User: The target is flagellar protein FlhE from Alcaligenes.

Target sequence: MKIRFSIASITFIIIQFFSLTSPAYAAASFWTGLQTIKLTSLGMHQFSYNPIQLGHTIPAGAKIHRIEAHMEGDQIDRIASQTYVCWNGTTQCVQMYGKHLTTRFFNDFDASKPIYVVVRVDNFGGLYPPAFSPTSVTVYYTY

Starting nanobody, numbered sequentially along the chain: QVQLVESGGGLVQPGRSLRLSCAASGYTISEHAMAWYRQAPGKQRELVASIHYNGTANYADSVKGRFTISRDNGKNTVYLQMNSLKPEDTAVYYCNVPSRNYWGQGTQVTVSS

Predicted starting complex, target first:
């Protein structure tokens, strides 16, 4: 005599309604700050590039995608210095070798925060201070 | 030596179209933003349009829907298509590399009835 046991399987059917829509175009923009930096002495100098104070409107949730920094002019070629590009203060930095930097180091960071160019002058190389360099920072972002 | 050379400006009647070109030499534009500015007599230079290195464009409100910025990285060239031109669009138009502060010499656009 065989007793049949029916086990009722509870199957959860998840009906997902997938709407096929065209992907939204990625929103992207950039901001640039330009100032002539002035190096007056040996040691540390700090230059702020604040997009809000420069009059840029940065969309909420804007994320850094790449940064460029450029030091122009011939005087910077004559001095011995170390240069850093920093995000939102001077504790999160990447070193800039030479006069030009392109970096993804700050990717996904808040694009509305200031960027700092920090220069330590070790030697003026025969220049009588101050030394000047038109120096730009460009922050490319998505949102 | 970096050069930006604008072309395609001229005298046109209102409602007509012009296409500006900016050919870059001594600098590869593919990794950089490009921009068009304009300056009317007695006015400050103003941003007209910019284009991200990924191709995304942004426009001043006064030209949105009428002007289109585009790039051809293979030709190292950026364009500004200007439709439905108005007398208010009369200006010298400048090509610019924002990240390096490079500027062309400009091309005159005059919209006159």
């Amino acid at each position: 005599m065989k007793i049949r046991f029916s086990i009722a399987s509870i199957t959860f059917i998840i009906i997902q309604f997938f709407s096929l829509t065209s992907p939204a175009y990625a929103a992207a923009s950039f901001w640039t700050g330009l100032q002539t930096i002035k190096l007056t002495s040996l040691g540390m100098h700090q230059f702020s590039y604040n997009p809000i104070q420069l009059g840029h409107t940065i969309p909420a949730g804007a994320k850094i995608h790449r940064i460029e920094a450029h030091m122009e002019g011939d005087q910077i070629d004559r001095i011995a210095s170390q240069t850093y590009v920093c995000w939102n203060g001077t504790t999160q930095c990447v070193q800039m070798y030479g006069k030009h930097l392109t970096t993804r180091f700050f990717n996904d960071f808040d694009a509305s925060k200031p960027i700092y160019v920090v220069v330590r002058v070790d030697n003026f190389g025969g220049l009588y201070p101050p030394a000047f360099s038109p120096t730009s920072v460009t922050v490319y972002y998505t949102y | 030596q970096v050069q930006l050379v604008e072309s395609g400006g001229g005298l046109v009647q209102p409602g007509r179209s012009l296409r500006l070109s900016c050919a870059a030499s001594g600098y590869t534009i593919s990794e950089h933003a490009m921009a068009w500015y304009r300056q009317a007599p007695g006015k400050q230079r103003e941003l007209v349009a910019s284009i991200h290195y990924n191709g995304t464009a942004n426009y001043a409100d006064s030209v949105k829907g009428r002007f289109t910025i585009s790039r051809d990285n293979g030709k190292n060239t950026v364009y500004l298509q200007m439709n439905s031109l108005k007398p208010e669009d009369t200006a010298v138009y400048y090509c610019n590399v924002p990240s390096r502060n490079y500027w062309g010499q400009g091309t005159q656009v005059t919209v006159s009835s």

Model: All structures and binding outcomes here are computed, not measured.

User: Does the p.Tyr53Arg variant gain or lose affinity?

Model: It is predicted to lose a great deal. The binder's Tyr53, in CDR2, hydrogen-bonds to FlhE's His65 and rests against its Arg66 and Tyr140. Arginine gives no reliable pose, perhaps because it brings a positive charge close to Arg66.

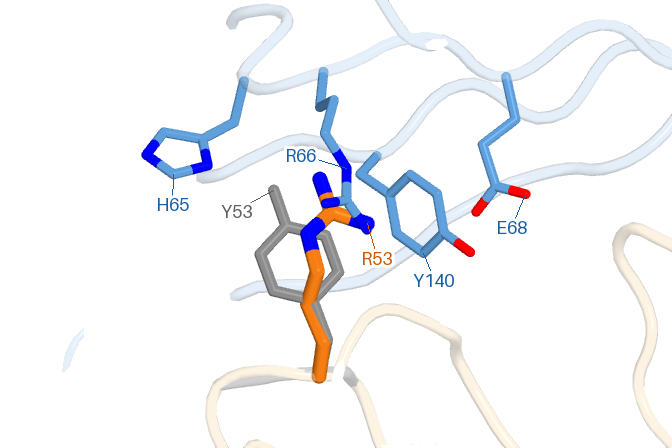
The p.Tyr53Arg swap overlaid on the parent's pose near FlhE's His65, Arg66 and Tyr140, with the old side chain gray, the new one orange and target residues blue. Each close-up shows one of several predicted models, with close polar atoms joined by dashes; the discussion ignores those that don't recur across predictions.

User: Is binding enhanced by p.Glu31Lys/p.Arg100Asn?

Model: No, predicted binding is sharply diminished, with no dependable pose. The parent's Glu31, in CDR1, forms a salt bridge with FlhE's Arg66, and its Arg100, in CDR3, forms another with Glu72. Neither replacement has the charge to sustain its pairing, so either could be responsible.

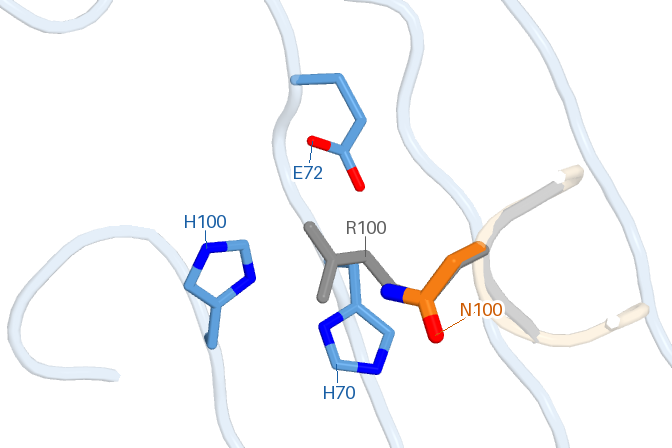
The p.Arg100Asn swap overlaid on the parent's pose, with FlhE's His70 and Glu72.

User: Does p.Ser99His improve on the parent?

Model: No, modelled binding declines steeply. Ser99 in CDR3 hydrogen-bonds to the target's Glu68, bonds through its backbone to Ser136 and sits against Thr138. Histidine cannot be placed with confidence, which suggests a ring is too bulky against these strands.

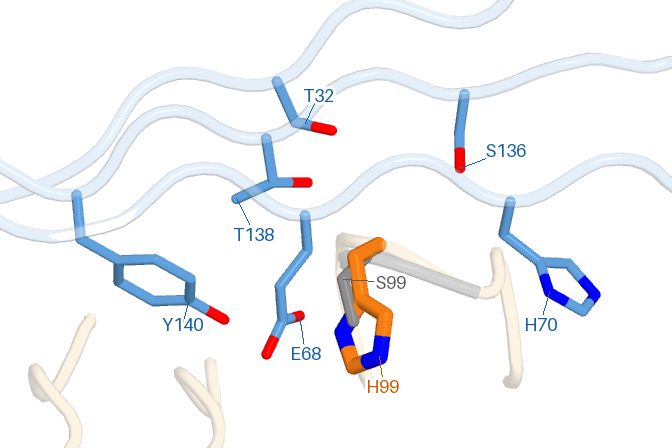
The p.Ser99His swap among FlhE's Glu68, Ser136 and Thr138.

User: Would p.Arg100Lys disrupt binding?

Model: Yes, severely, according to the prediction. Lysine keeps the positive charge, yet no convincing pose emerges. The binder's Arg100 lies against FlhE's His70 while pairing with Glu72, and doing both may take arginine's reach and flat guanidinium group.

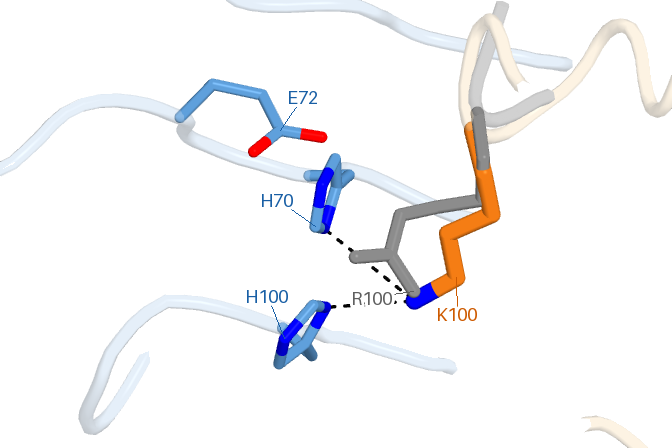
The p.Arg100Lys swap beside FlhE's His70 and Glu72.

User: How would the binder fare with p.Pro98Gly?

Model: Likely far worse than the parent, and its pose is uncertain. Pro98 in CDR3 presses against the target's Phe30. Glycine removes that nonpolar ring and probably loosens the loop carrying Ser99 and Arg100.

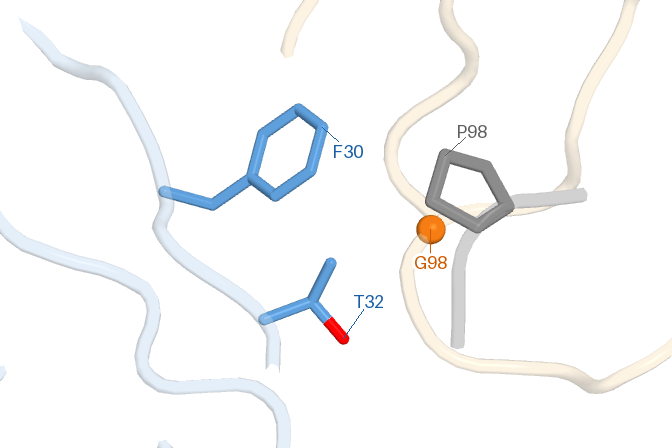
The p.Pro98Gly swap near FlhE's Phe30 and Thr32.

User: Would skipping p.Asn54Gln/p.Ser99Trp mean missing a better binder?

Model: No, predicted binding falls heavily, with no trustworthy pose. The parent's Asn54, in CDR2, only grazes FlhE's Ala28, whereas Ser99 is closely engaged. Given the histidine result, crowding by Trp99 is the likelier cause, though the swaps are not separated.

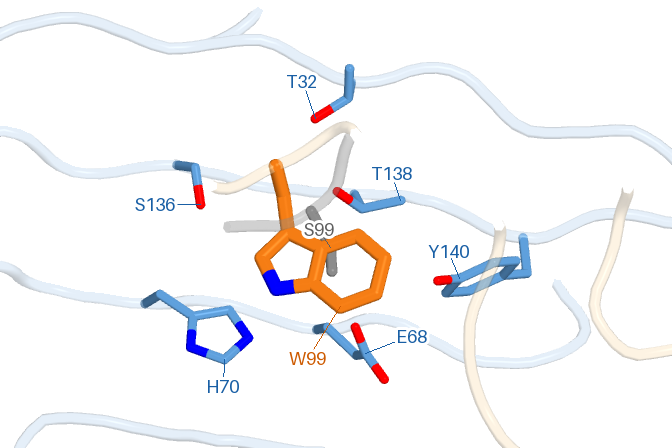
The p.Ser99Trp swap among FlhE's Glu68, Ser136 and Thr138.

User: Does p.Glu31Arg gain or lose affinity?

Model: The model shows a large loss and no settled pose. The binder's Glu31 holds FlhE's Arg66 through both a salt bridge and a backbone hydrogen bond. Reversing its charge plausibly turns attraction into repulsion.

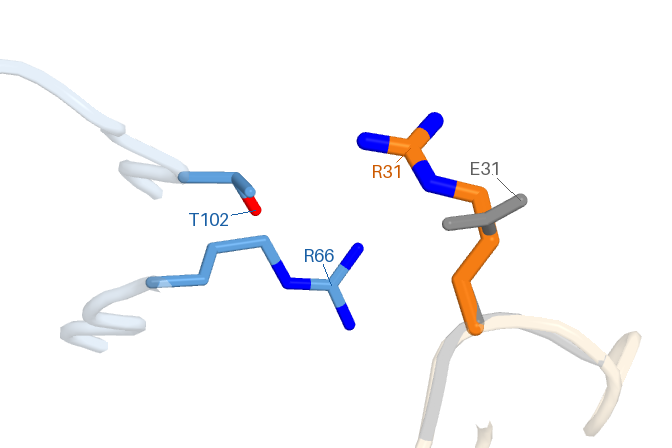
The p.Glu31Arg swap overlaid on the parent's pose, with FlhE's Arg66 and Thr102.

User: Is binding enhanced by p.Asn54His?

Model: No, computed binding is diminished. Where asparagine brushes the target's Ala28, histidine settles against its His65. The new contact does not explain the decline, and the starting design remains the parent.

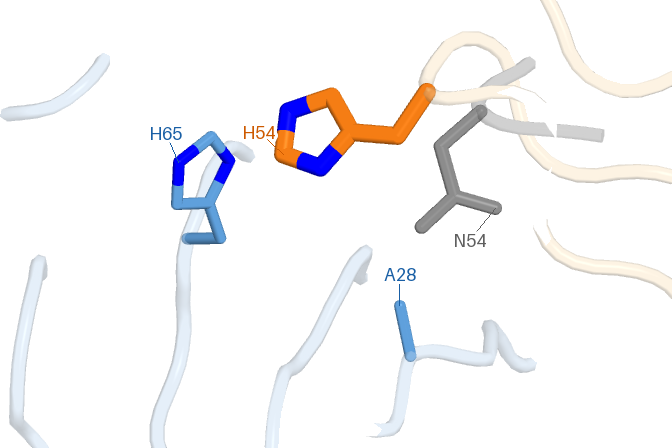
The p.Asn54His swap near FlhE's Ala28 and His65.

User: Does p.Tyr53Pro/p.Thr56Ser improve on the parent?

Model: Yes, predicted binding improves, and this becomes the parent. In CDR2, Pro53 keeps tyrosine's contact with FlhE's Tyr140 but gives up His65 and Arg66, while Ser56 touches Ala28 as threonine does. The binder's Glu31 also loses its salt bridge, and its His52 leaves Tyr140. These losses cannot explain a gain. Proline may favor a useful loop shape, but neither swap can be credited alone.

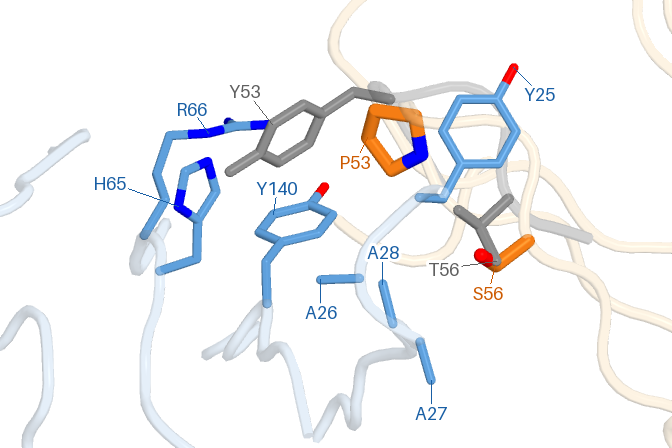
The p.Tyr53Pro/p.Thr56Ser swaps near FlhE's Ala28, His65, Arg66 and Tyr140.

User: Would p.Pro53Gln/p.Asn54Trp disrupt binding?

Model: Yes, the predicted disruption is severe, leaving no credible pose. The parent's Pro53 rests on the target's Tyr140, and Asn54 skims Tyr25, Ala26 and Ala28. Glutamine may relax the loop, tryptophan may be too large, or both.

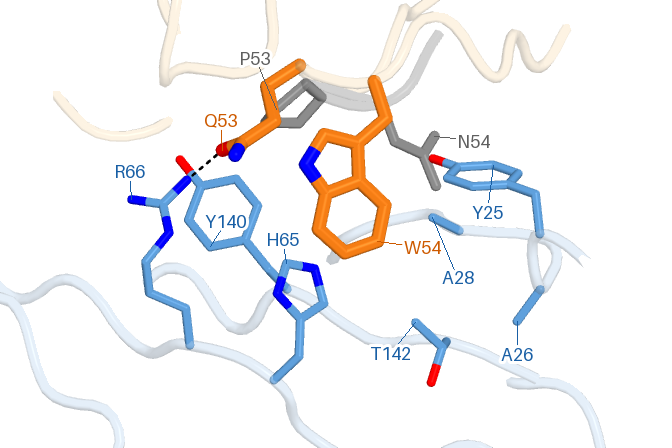
The p.Pro53Gln/p.Asn54Trp swaps near FlhE's Tyr25, Ala28, His65 and Tyr140.

User: How would the current parent fare with p.Arg100Lys?

Model: Likely far worse, again without a reliable pose. Arg100 still meets FlhE's His70 and Glu72 in this parent, so the repeat strengthens the inference that charge alone is insufficient.

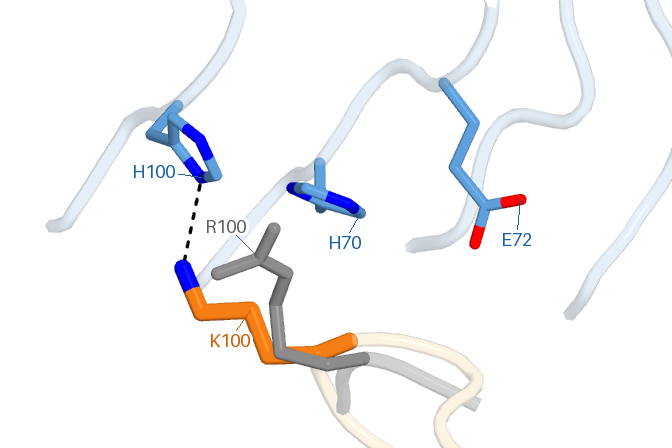
The p.Arg100Lys swap with FlhE's His70 and Glu72.

User: Would skipping p.Asn54Tyr mean missing a better binder?

Model: Yes, it is predicted to bind better and becomes the parent. In place of asparagine's glancing contacts, Tyr54 fits against FlhE's Ala28, His65 and Thr142 and hydrogen-bonds to His65. The binder's His52 gains a hydrogen bond to His65 too. Tyrosine's reach and hydroxyl may supply what histidine lacks here, although that swap sits in a different parent.

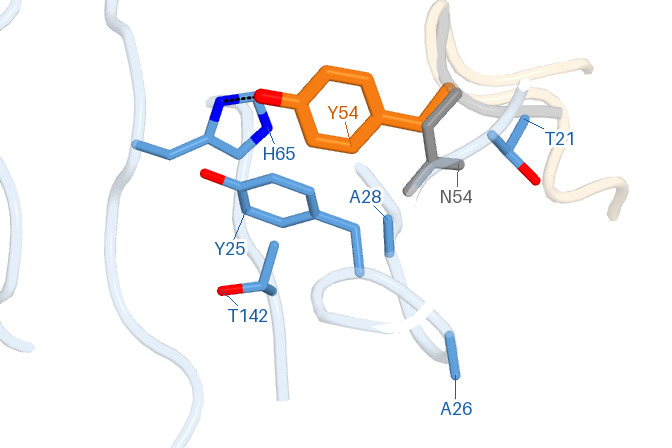
The p.Asn54Tyr swap among FlhE's Ala28, His65 and Thr142.

User: Does p.His32Ser gain or lose affinity?

Model: It gains predicted affinity and is carried forward. His32 in CDR1 hydrogen-bonds to the target's Glu68, whereas serine only just reaches Tyr140. The binder's Ala33 also loses its backbone hydrogen bond to Tyr140. A smaller side chain might relieve strain, but the contacts do not account for the gain.

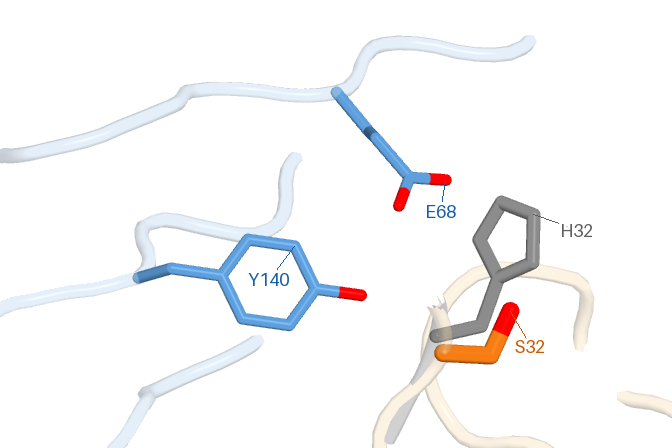
The p.His32Ser swap near FlhE's Glu68 and Tyr140.

User: Is binding enhanced by p.Asn101Phe?

Model: No, modelled binding is essentially unaltered, so the parent keeps Asn101. This CDR3 residue touches FlhE's Leu34, and phenylalanine adds Glu72 and Pro134. The extra contact may be offset by placing a nonpolar ring beside a charged group.

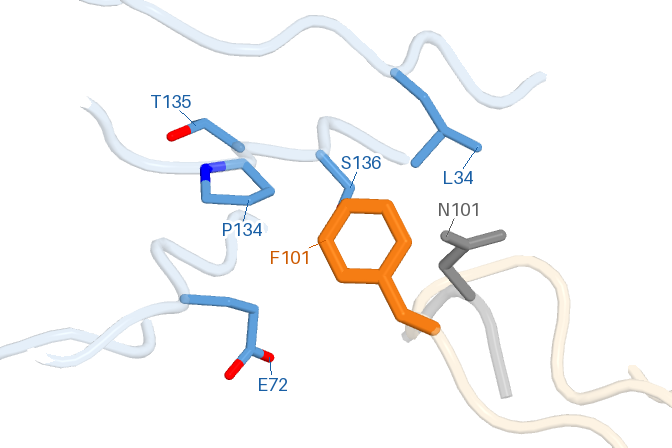
The p.Asn101Phe swap near FlhE's Leu34, Glu72 and Pro134.

User: Does p.Glu31Tyr improve on the parent?

Model: No, predicted binding declines sharply. Both residues make the backbone hydrogen bond to FlhE's Arg66, and this parent already lacks the salt bridge, so the contacts leave the drop unexplained. Longer-range attraction between Glu31 and Arg66 may still matter, which would also fit the lysine and arginine results.

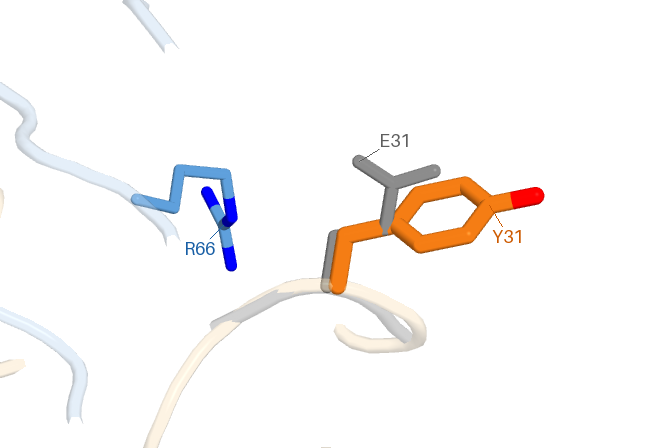
The p.Glu31Tyr swap beside FlhE's Arg66.

User: Which design comes out best?

Model: The one carrying p.His32Ser/p.Tyr53Pro/p.Asn54Tyr/p.Thr56Ser. It is predicted to bind far better than the starting nanobody, with a confidently modelled interface.

Final sequence: QVQLVESGGGLVQPGRSLRLSCAASGYTISESAMAWYRQAPGKQRELVASIHPYGSANYADSVKGRFTISRDNGKNTVYLQMNSLKPEDTAVYYCNVPSRNYWGQGTQVTVSS

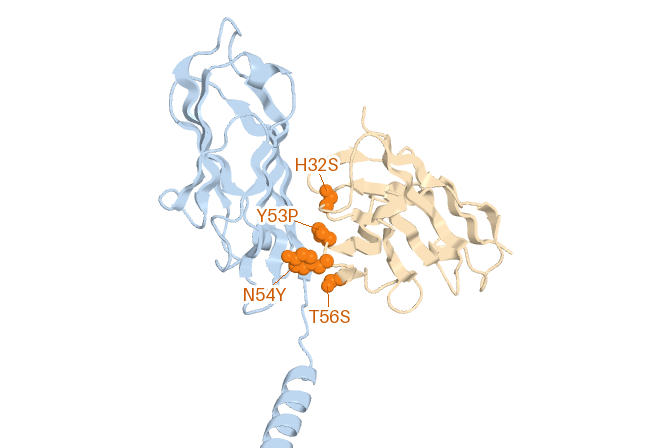
The final complex, with FlhE pale blue, the binder pale orange and side chains that differ from the start as orange spheres.

User: What does this target want from a binder?

Model: The predictions favor a CDR3 that keeps its fit to FlhE's strands: rigid Pro98 against the target's Phe30 and Thr32, small polar Ser99 bonding to Glu68 and Ser136, and Arg100 spanning His70 and Glu72. The binder's Ala33 and Ser50 also cover Phe30, while position 101 accepts asparagine or phenylalanine.

In CDR1, they favor acidic Glu31 near the target's Arg66, and serine over histidine at 32. In CDR2, they favor Tyr54 and His52 hydrogen-bonding to the target's His65, along with Pro53 on Tyr140 and Ser56 on Ala28, a pair supported only jointly.

They argue against basic residues or tyrosine at binder position 31, arginine at 53, glycine at 98, bulky rings at 99 and even lysine at 100. Extra contacts alone are a poor guide, since some bring no predicted benefit and some improved variants give up hydrogen bonds.